# Reading the interface between a minibinder and a STAS domain

Our target is a STAS domain-containing protein from Planctomycetota.

Target sequence: MAIKYHYLRVKDVQDVVVAEFIQSSILDETAIDRVGKEFEQLILEAATAKKLLLNFRAIEYMSSAMIGKLILLNKNCKNAKIKFKVCNVTGNILEVFQIMKIGKVIDIQKDEKSAIAAFSGPSIGKWFGLS

Starting binder: SRRERLREAVVRGVAKVLILDSPAFRKLSDEEVEEIQREAVRMALGSPEERREAEERLERRARETGDPGIRASLRFLIMVVRALVSD

Here is the predicted structure of the unmutated complex.
Amino acid sequence: MAIKYHYLRVKDVQDVVVAEFIQSSILDETAIDRVGKEFEQLILEAATAKKLLLNFRAIEYMSSAMIGKLILLNKNCKNAKIKFKVCNVTGNILEVFQIMKIGKVIDIQKDEKSAIAAFSGPSIGKWFGLS
Amino acid sequence: SRRERLREAVVRGVAKVLILDSPAFRKLSDEEVEEIQREAVRMALGSPEERREAEERLERRARETGDPGIRASLRFLIMVVRALVSD
Repeated sequence: MAIKYHYLRVKDVQDVVVAEFIQSSILDETAIDRVGKEFEQLILEAATAKKLLLNFRAIEYMSSAMIGKLILLNKNCKNAKIKFKVCNVTGNILEVFQIMKIGKVIDIQKDEKSAIAAFSGPSIGKWFGLS
Repeated sequence: SRRERLREAVVRGVAKVLILDSPAFRKLSDEEVEEIQREAVRMALGSPEERREAEERLERRARETGDPGIRASLRFLIMVVRALVSD
């Protein structure tokens, strides 16, 4: 079902569907459920290009429920043969992602430019200090 | 500690989302869902023996269910928790 984005801004960059959070925090359960539905729409948007990037630049806080939605997005992208990456994970969110080893589940890139370049190269583990 | 409480909260929340977003898990009672969440946390944060026992109980639940959707969802949950806590 096609839906209007409320929490994401979506654009195409060099045949990558790029989604960016537009709010610094998303804490309400209804809002988190809505973001989950917007993630489902992103998969439809990326069905042709098979490349999806989620940019964390604006977001400063991420609840455990939102992390769950992110993990589901990653699983659904794998099932649909869509390469999925995230970027600009900094501050408190990066600390949580490092403590929880999210980089073992999701491909995390430094920034949008690096992520776009990486869709042609090696996957998971590259940003998390693996050299 | 703060790090351990954070890990518990994240694992519990992630497990809840993975369960609730699976249509097959709608057949489970609230008590069954809570038990699966507790086992996921135990698998993540328990002593080495507690972790092994919790993982085995979750795997046994996946093997013994007659519902392929519940089985797949449990195996995905186990894989995610294992990845989140691997050393």

Every structure here is predicted, and every verdict on binding is computed from those structures, not measured.

## The binder's first and fourth helices

We begin with V11F in helix 1, where the binder's valine only grazes the target's M100. There is reason to expect that this substitution makes binding much weaker. The mutant cannot be placed on the target with confidence, so we have no new contacts to inspect. Perhaps the ring is hard to accommodate in these surroundings. The starting design remains our reference, the best so far, on which each mutant is built and against which it is judged.

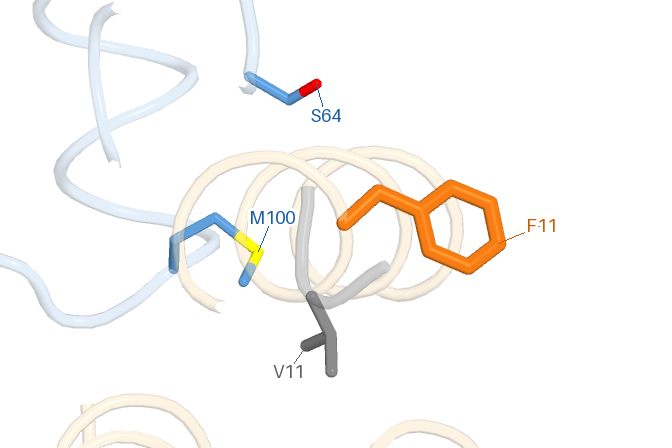
V11F laid onto the reference pose near target S64 and M100, with the old side chain gray, the new one orange and target residues blue. The close-ups each come from a single predicted structure, whose polar contacts are dashed; the description keeps to bonds found in a majority of the models.

Now take F76W in helix 4, where the phenylalanine rests against target I71 and K75. Our model suggests that this greatly hinders recognition of the target. The tryptophan keeps K75 but loses I71. Elsewhere, binder L18 picks up I71, and binder V10 loses target I67. The larger ring may sit poorly in this setting, and we leave it behind.

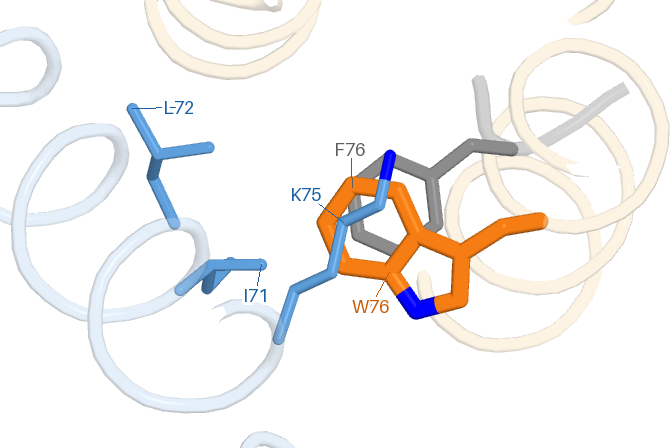
F76W with target I71, L72 and K75.

Binder R2 forms a salt bridge with target E95. When R2Q is introduced, the predicted complex is weaker. The glutamine finds no lasting partner, probably because a neutral amide cannot replace the attraction between opposite charges. We keep the arginine.

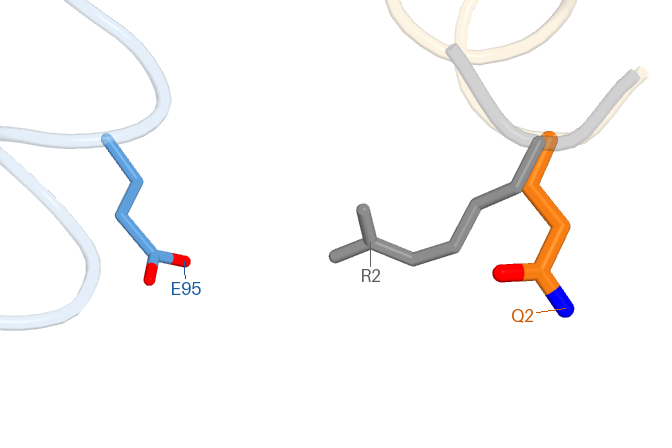
R2Q with target E95.

V10I adds one carbon to a valine lying against target I67 and M100. We have reason to expect weaker binding. The isoleucine holds on to M100 but trades I67 for target S64, which suggests that the extra bulk changes how the helix is seated. The valine stays.

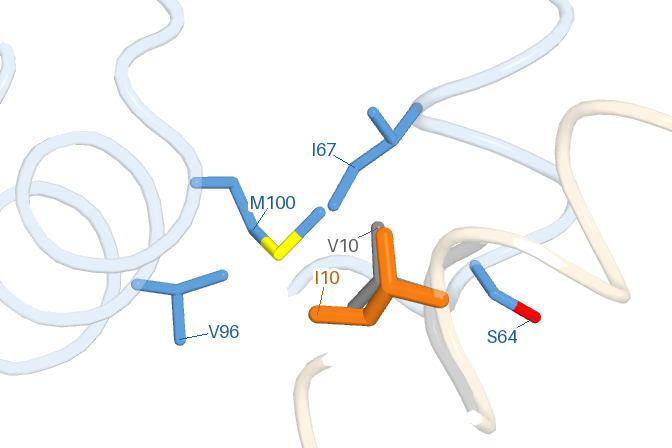
V10I among target S64, I67, V96 and M100.

The next mutant combines V10L, V17A and P68E. Binder V10 touches target I67 and M100, V17 covers target A65, G68 and K69, and P68 has no stable contact. Our model suggests that the trio hinders recognition. The leucine meets target V96 and M100, the alanine only skims the surface, and the glutamate finds no partner. Binder V14 and L18 also shift, losing target I71 and L72 respectively while gaining other neighbours. Disturbed packing is plausible, but we cannot blame any one substitution, and none is kept.

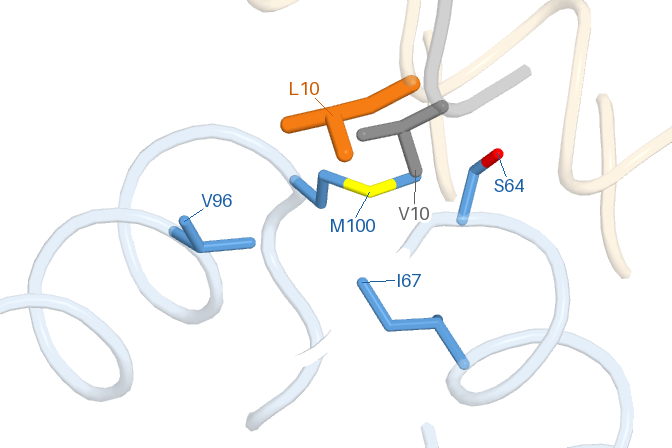
V10L among target S64, I67, V96 and M100.

What about F76L, which removes the ring lying on target I71 and K75? With this substitution, the modelled complex is much weaker. Leucine reaches only K75. Both replacements so far have lost I71, so spanning the two target residues may be what matters. The reference is unchanged.

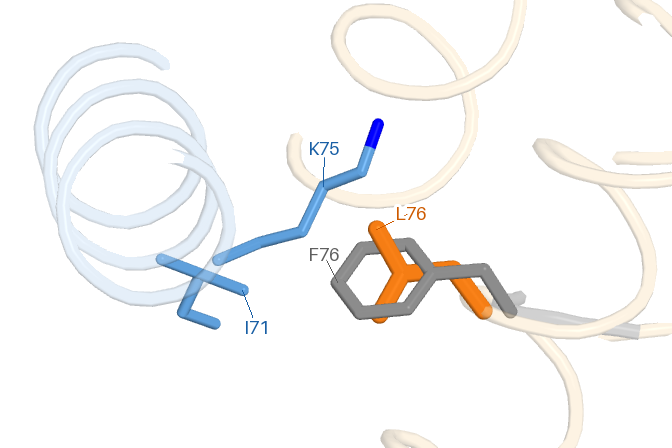
F76L with target I71 and K75.

## The outer helices and the edges of the site

A54G sits in the binder's helix 3, where the alanine makes no regular contact with the target. There is reason to expect that it makes binding stronger. The glycine makes no such contact either, but a backbone hydrogen bond appears between binder A9 and target S64. The effect is presumably indirect, perhaps a small adjustment in how the helices settle together. This mutant becomes the reference.

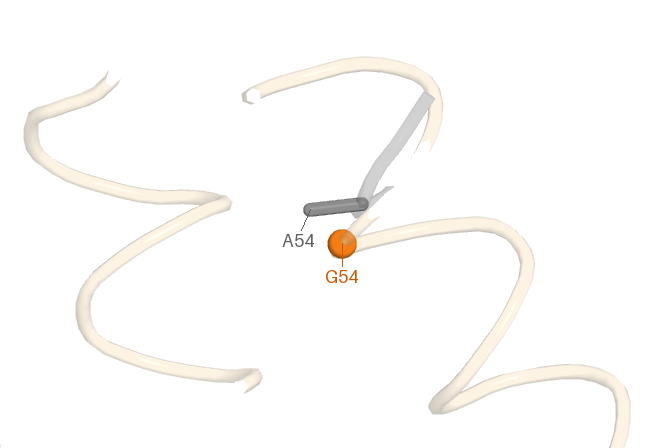
A54G, with no target residue close enough to be drawn.

Q37E puts a negative charge on helix 2, at a glutamine that also lies away from the target. Our model suggests that it severely hinders recognition. The glutamate gains no target partner, and the contacts do not explain the result. We set it aside.

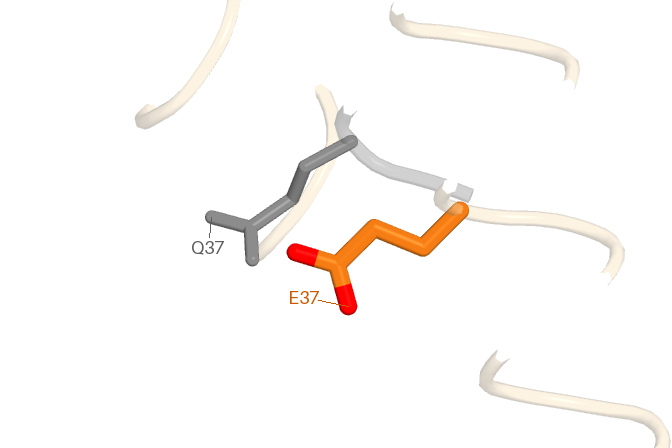
Q37E, with no target residue near enough to show.

Now consider V17A, L84A and D87N together. Binder V17 lies across target A65, G68 and K69, and L84 leans on target M100. Binder D87 has a salt bridge to target K101 and a backbone hydrogen bond to K104. When all three are introduced, the predicted complex is far weaker, and no reliable arrangement emerges. Trimming two hydrophobic side chains while removing a charge may cost too much, though we cannot separate the effects. We keep none of them.

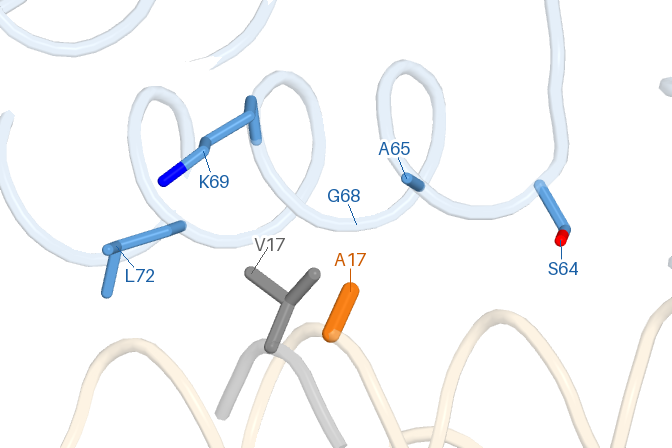
V17A with target S64, A65, G68, K69 and L72.

S22D changes a loop serine just past helix 1 that has no settled partner on the target. Here we can expect stronger binding. The aspartate forms a salt bridge with target K75, which also gains a hydrogen bond from binder S73. Binder D21 bridges to target K69 while leaving L72, and binder R7 slips off target I99. Pairing two neighbouring acids with two lysines probably outweighs those losses. S22D joins A54G in the reference.

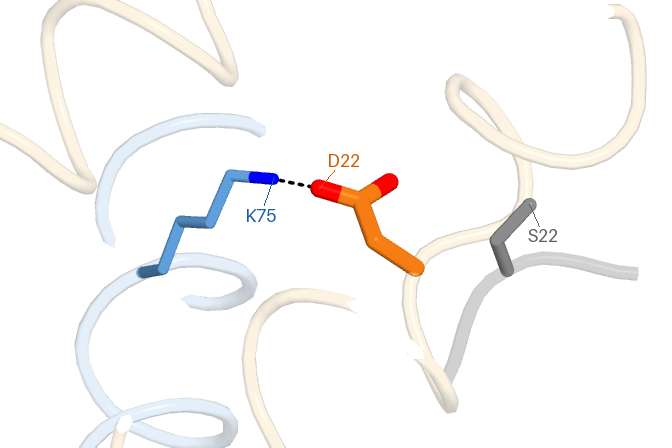
S22D with target K75.

## Along helix 1 and its neighbours

Next we have V14I, D21N and V80S in one mutant. Binder V14 sits against target I67, G68 and I71, D21 pairs with target K69, and V80 touches target I71. Our model suggests that the combination strongly hinders recognition, and it offers no trustworthy placement. Added bulk, a lost charge and a polar group facing a hydrophobic residue could each contribute. The reference stands.

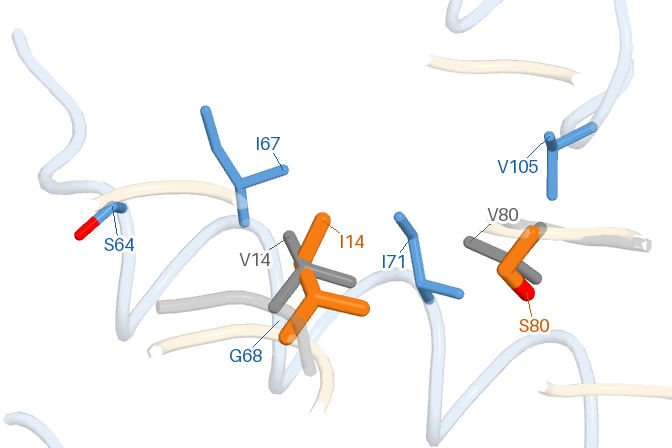
V14I and V80S laid onto the reference pose, with target S64, I67, G68, I71 and V105.

Then comes V14I alone, at that same valine facing target I67, G68 and I71. When it is introduced, the computed complex is much weaker. Isoleucine keeps the same partners, but binder L6 loses target I99. In this background, the extra carbon may nudge the helix enough to be felt two turns away. We retain the valine.

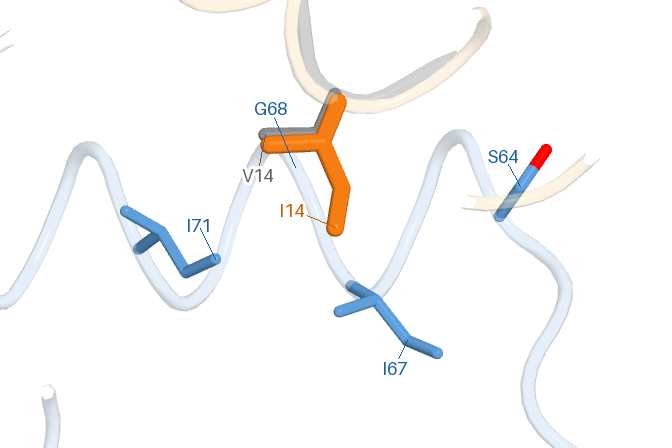
V14I with target S64, I67, G68 and I71.

E34R reverses a charge on helix 2, where the glutamate does not engage the target. There is reason to expect binding that is neither stronger nor weaker. The arginine does not engage it either, which probably accounts for the indifference. We stay with E34.

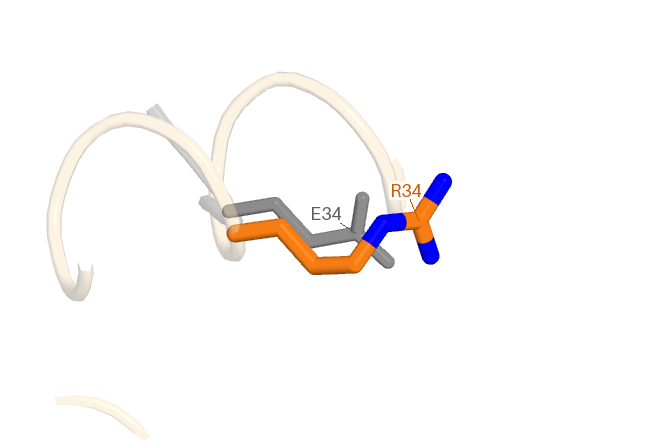
E34R, with no target residue close enough to appear.

R7M replaces a binder arginine that now rests on target M100. Our model suggests that this hinders recognition. Methionine touches M100 too, so the contacts offer no clear explanation. Arginine's charge or reach may help in ways we cannot see here, and we keep it.

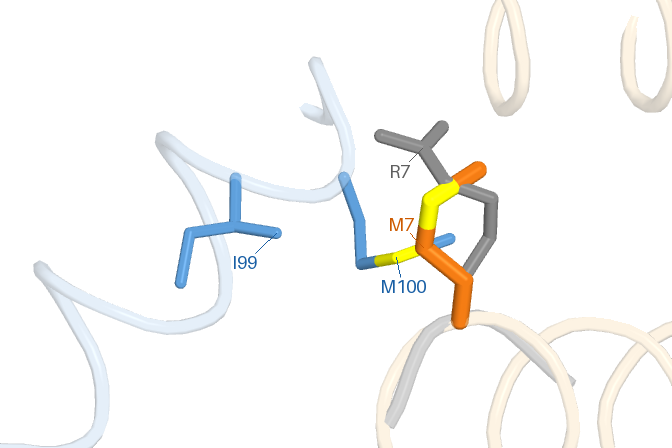
R7M with target I99 and M100.

D21L puts a hydrophobic side chain in place of the aspartate paired with target K69. With it, the predicted complex is far weaker, and the binder finds no convincing position. Leucine cannot form a salt bridge, so losing that pairing is the likely cause. D21 stays.

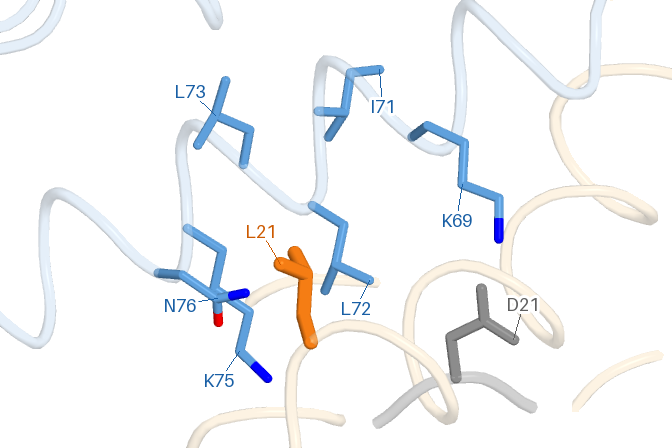
D21L laid onto the reference pose, with target K69, I71, L72, L73, K75 and N76.

Now we combine V11F, D30E and F76W. Binder V11 brushes target M100, D30 has no consistent contact, and F76 lies on target I71 and K75. There is reason to expect that together they make binding stronger. F11 settles against M100, W76 spans target I71, L72 and K75, and E30 remains unengaged. Helix 1 adjusts as well: R7 moves from target M100 to I99, V10 gains target V96, V14 exchanges target G68 for S64, and L6 loses I99.

Remember that each aromatic substitution, alone in the starting design, carries a large predicted penalty. This time the tryptophan keeps I71. The rings may complement each other, or they may depend on D30E, A54G or S22D; we cannot tell which. All three substitutions enter the reference.

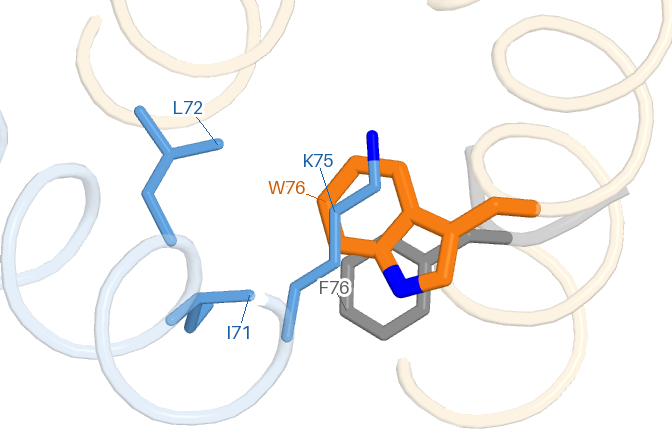
F76W with target I71, L72 and K75.

L18R changes a binder leucine nestled against target G68, I71 and L72. Our model suggests that this sharply hinders recognition. No dependable structure of the complex results, probably because burying a charge against such a nonpolar patch is costly. We keep the leucine.

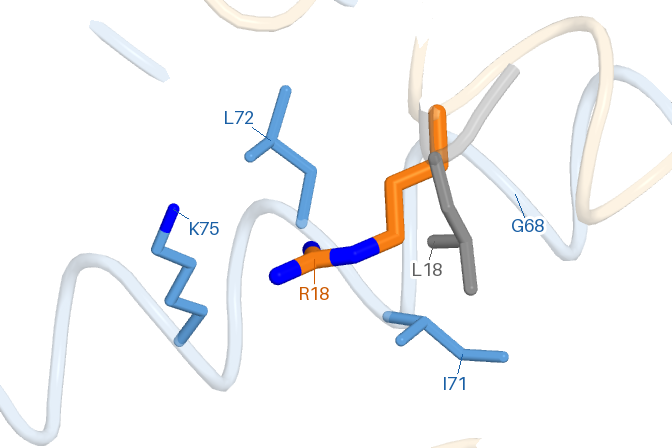
L18R with target G68, I71, L72 and K75.

We return to Q37E on the current reference, where the glutamine still lies clear of the target. When it is introduced, the modelled complex is essentially no different. The glutamate also stays clear, so the contacts cannot tell us why the earlier penalty disappears. It is not carried forward.

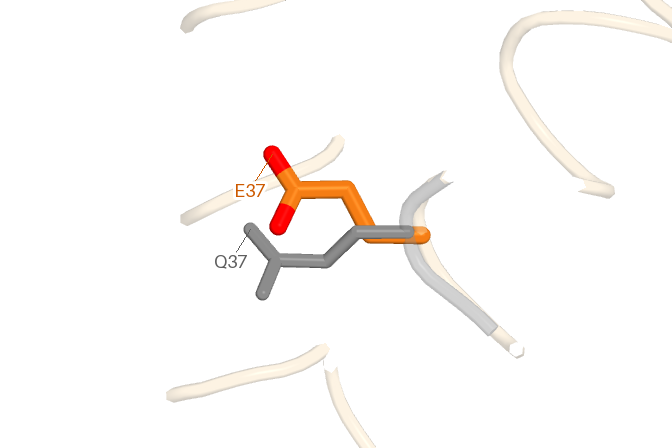
Q37E, with no target residue near enough to draw.

We also revisit V14I, with the valine now touching target S64 and I67. We can expect binding to stay about the same. The isoleucine keeps both and adds target M100, which gains binder R7 and loses binder L84. The adjusted interface seems to have room for the extra carbon without profiting from it. The valine remains.

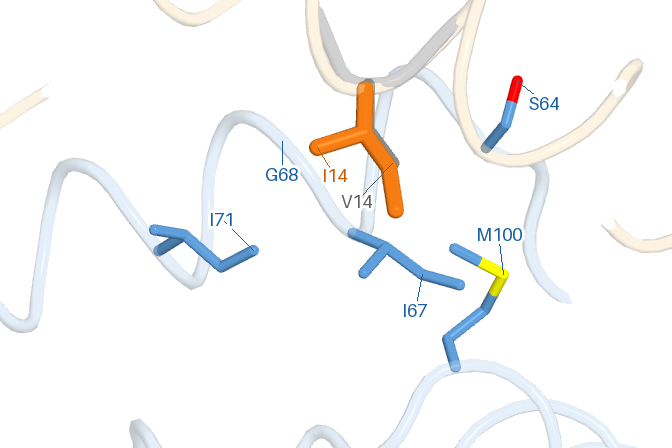
V14I with target S64, I67, G68, I71 and M100.

## The interface as a whole

Our best design carries V11F, S22D, D30E, A54G and F76W. It is predicted to bind far better than the starting design, and its interface is modelled with confidence.

Its sequence: SRRERLREAVFRGVAKVLILDDPAFRKLSEEEVEEIQREAVRMALGSPEERREGEERLERRARETGDPGIRASLRWLIMVVRALVSD

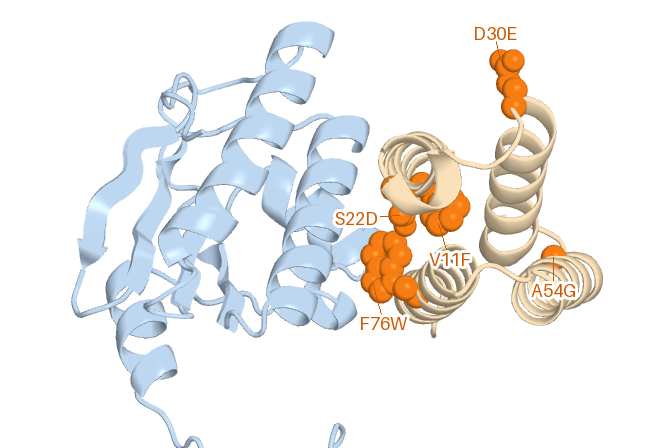
The whole final complex, with the target pale blue, the binder pale orange and side chains that differ from the start as orange spheres.

So what does this target want? The predictions favor a hydrophobic stripe along the binder's helix 1. V10 and F11 meet target M100, V14 meets target S64 and I67, and V17 and L18 cover the target helix from A65 to L72. Valine is preferred at binder position 10 and is the safer choice at 14. From helix 4, they favor an aromatic ring at 76 that reaches both target I71 and K75, while L84 rests on target M100 and V105.

Around that core, they favor acids at binder positions 21 and 22, facing target K69 and K75, with binder S73 and S86 adding hydrogen bonds. Binder R3 and R7 lie on target I99. Arginine fares better than the alternatives tried at 7 and 2, although R2's salt bridge is absent from the final interface.

The predictions argue against a charge at binder position 18, a hydrophobic residue at 21 and leucine at 76. They also tell us to judge extra bulk at 11, 14 and 76 in context, because the same substitution can fare very differently once the rest of the binder changes.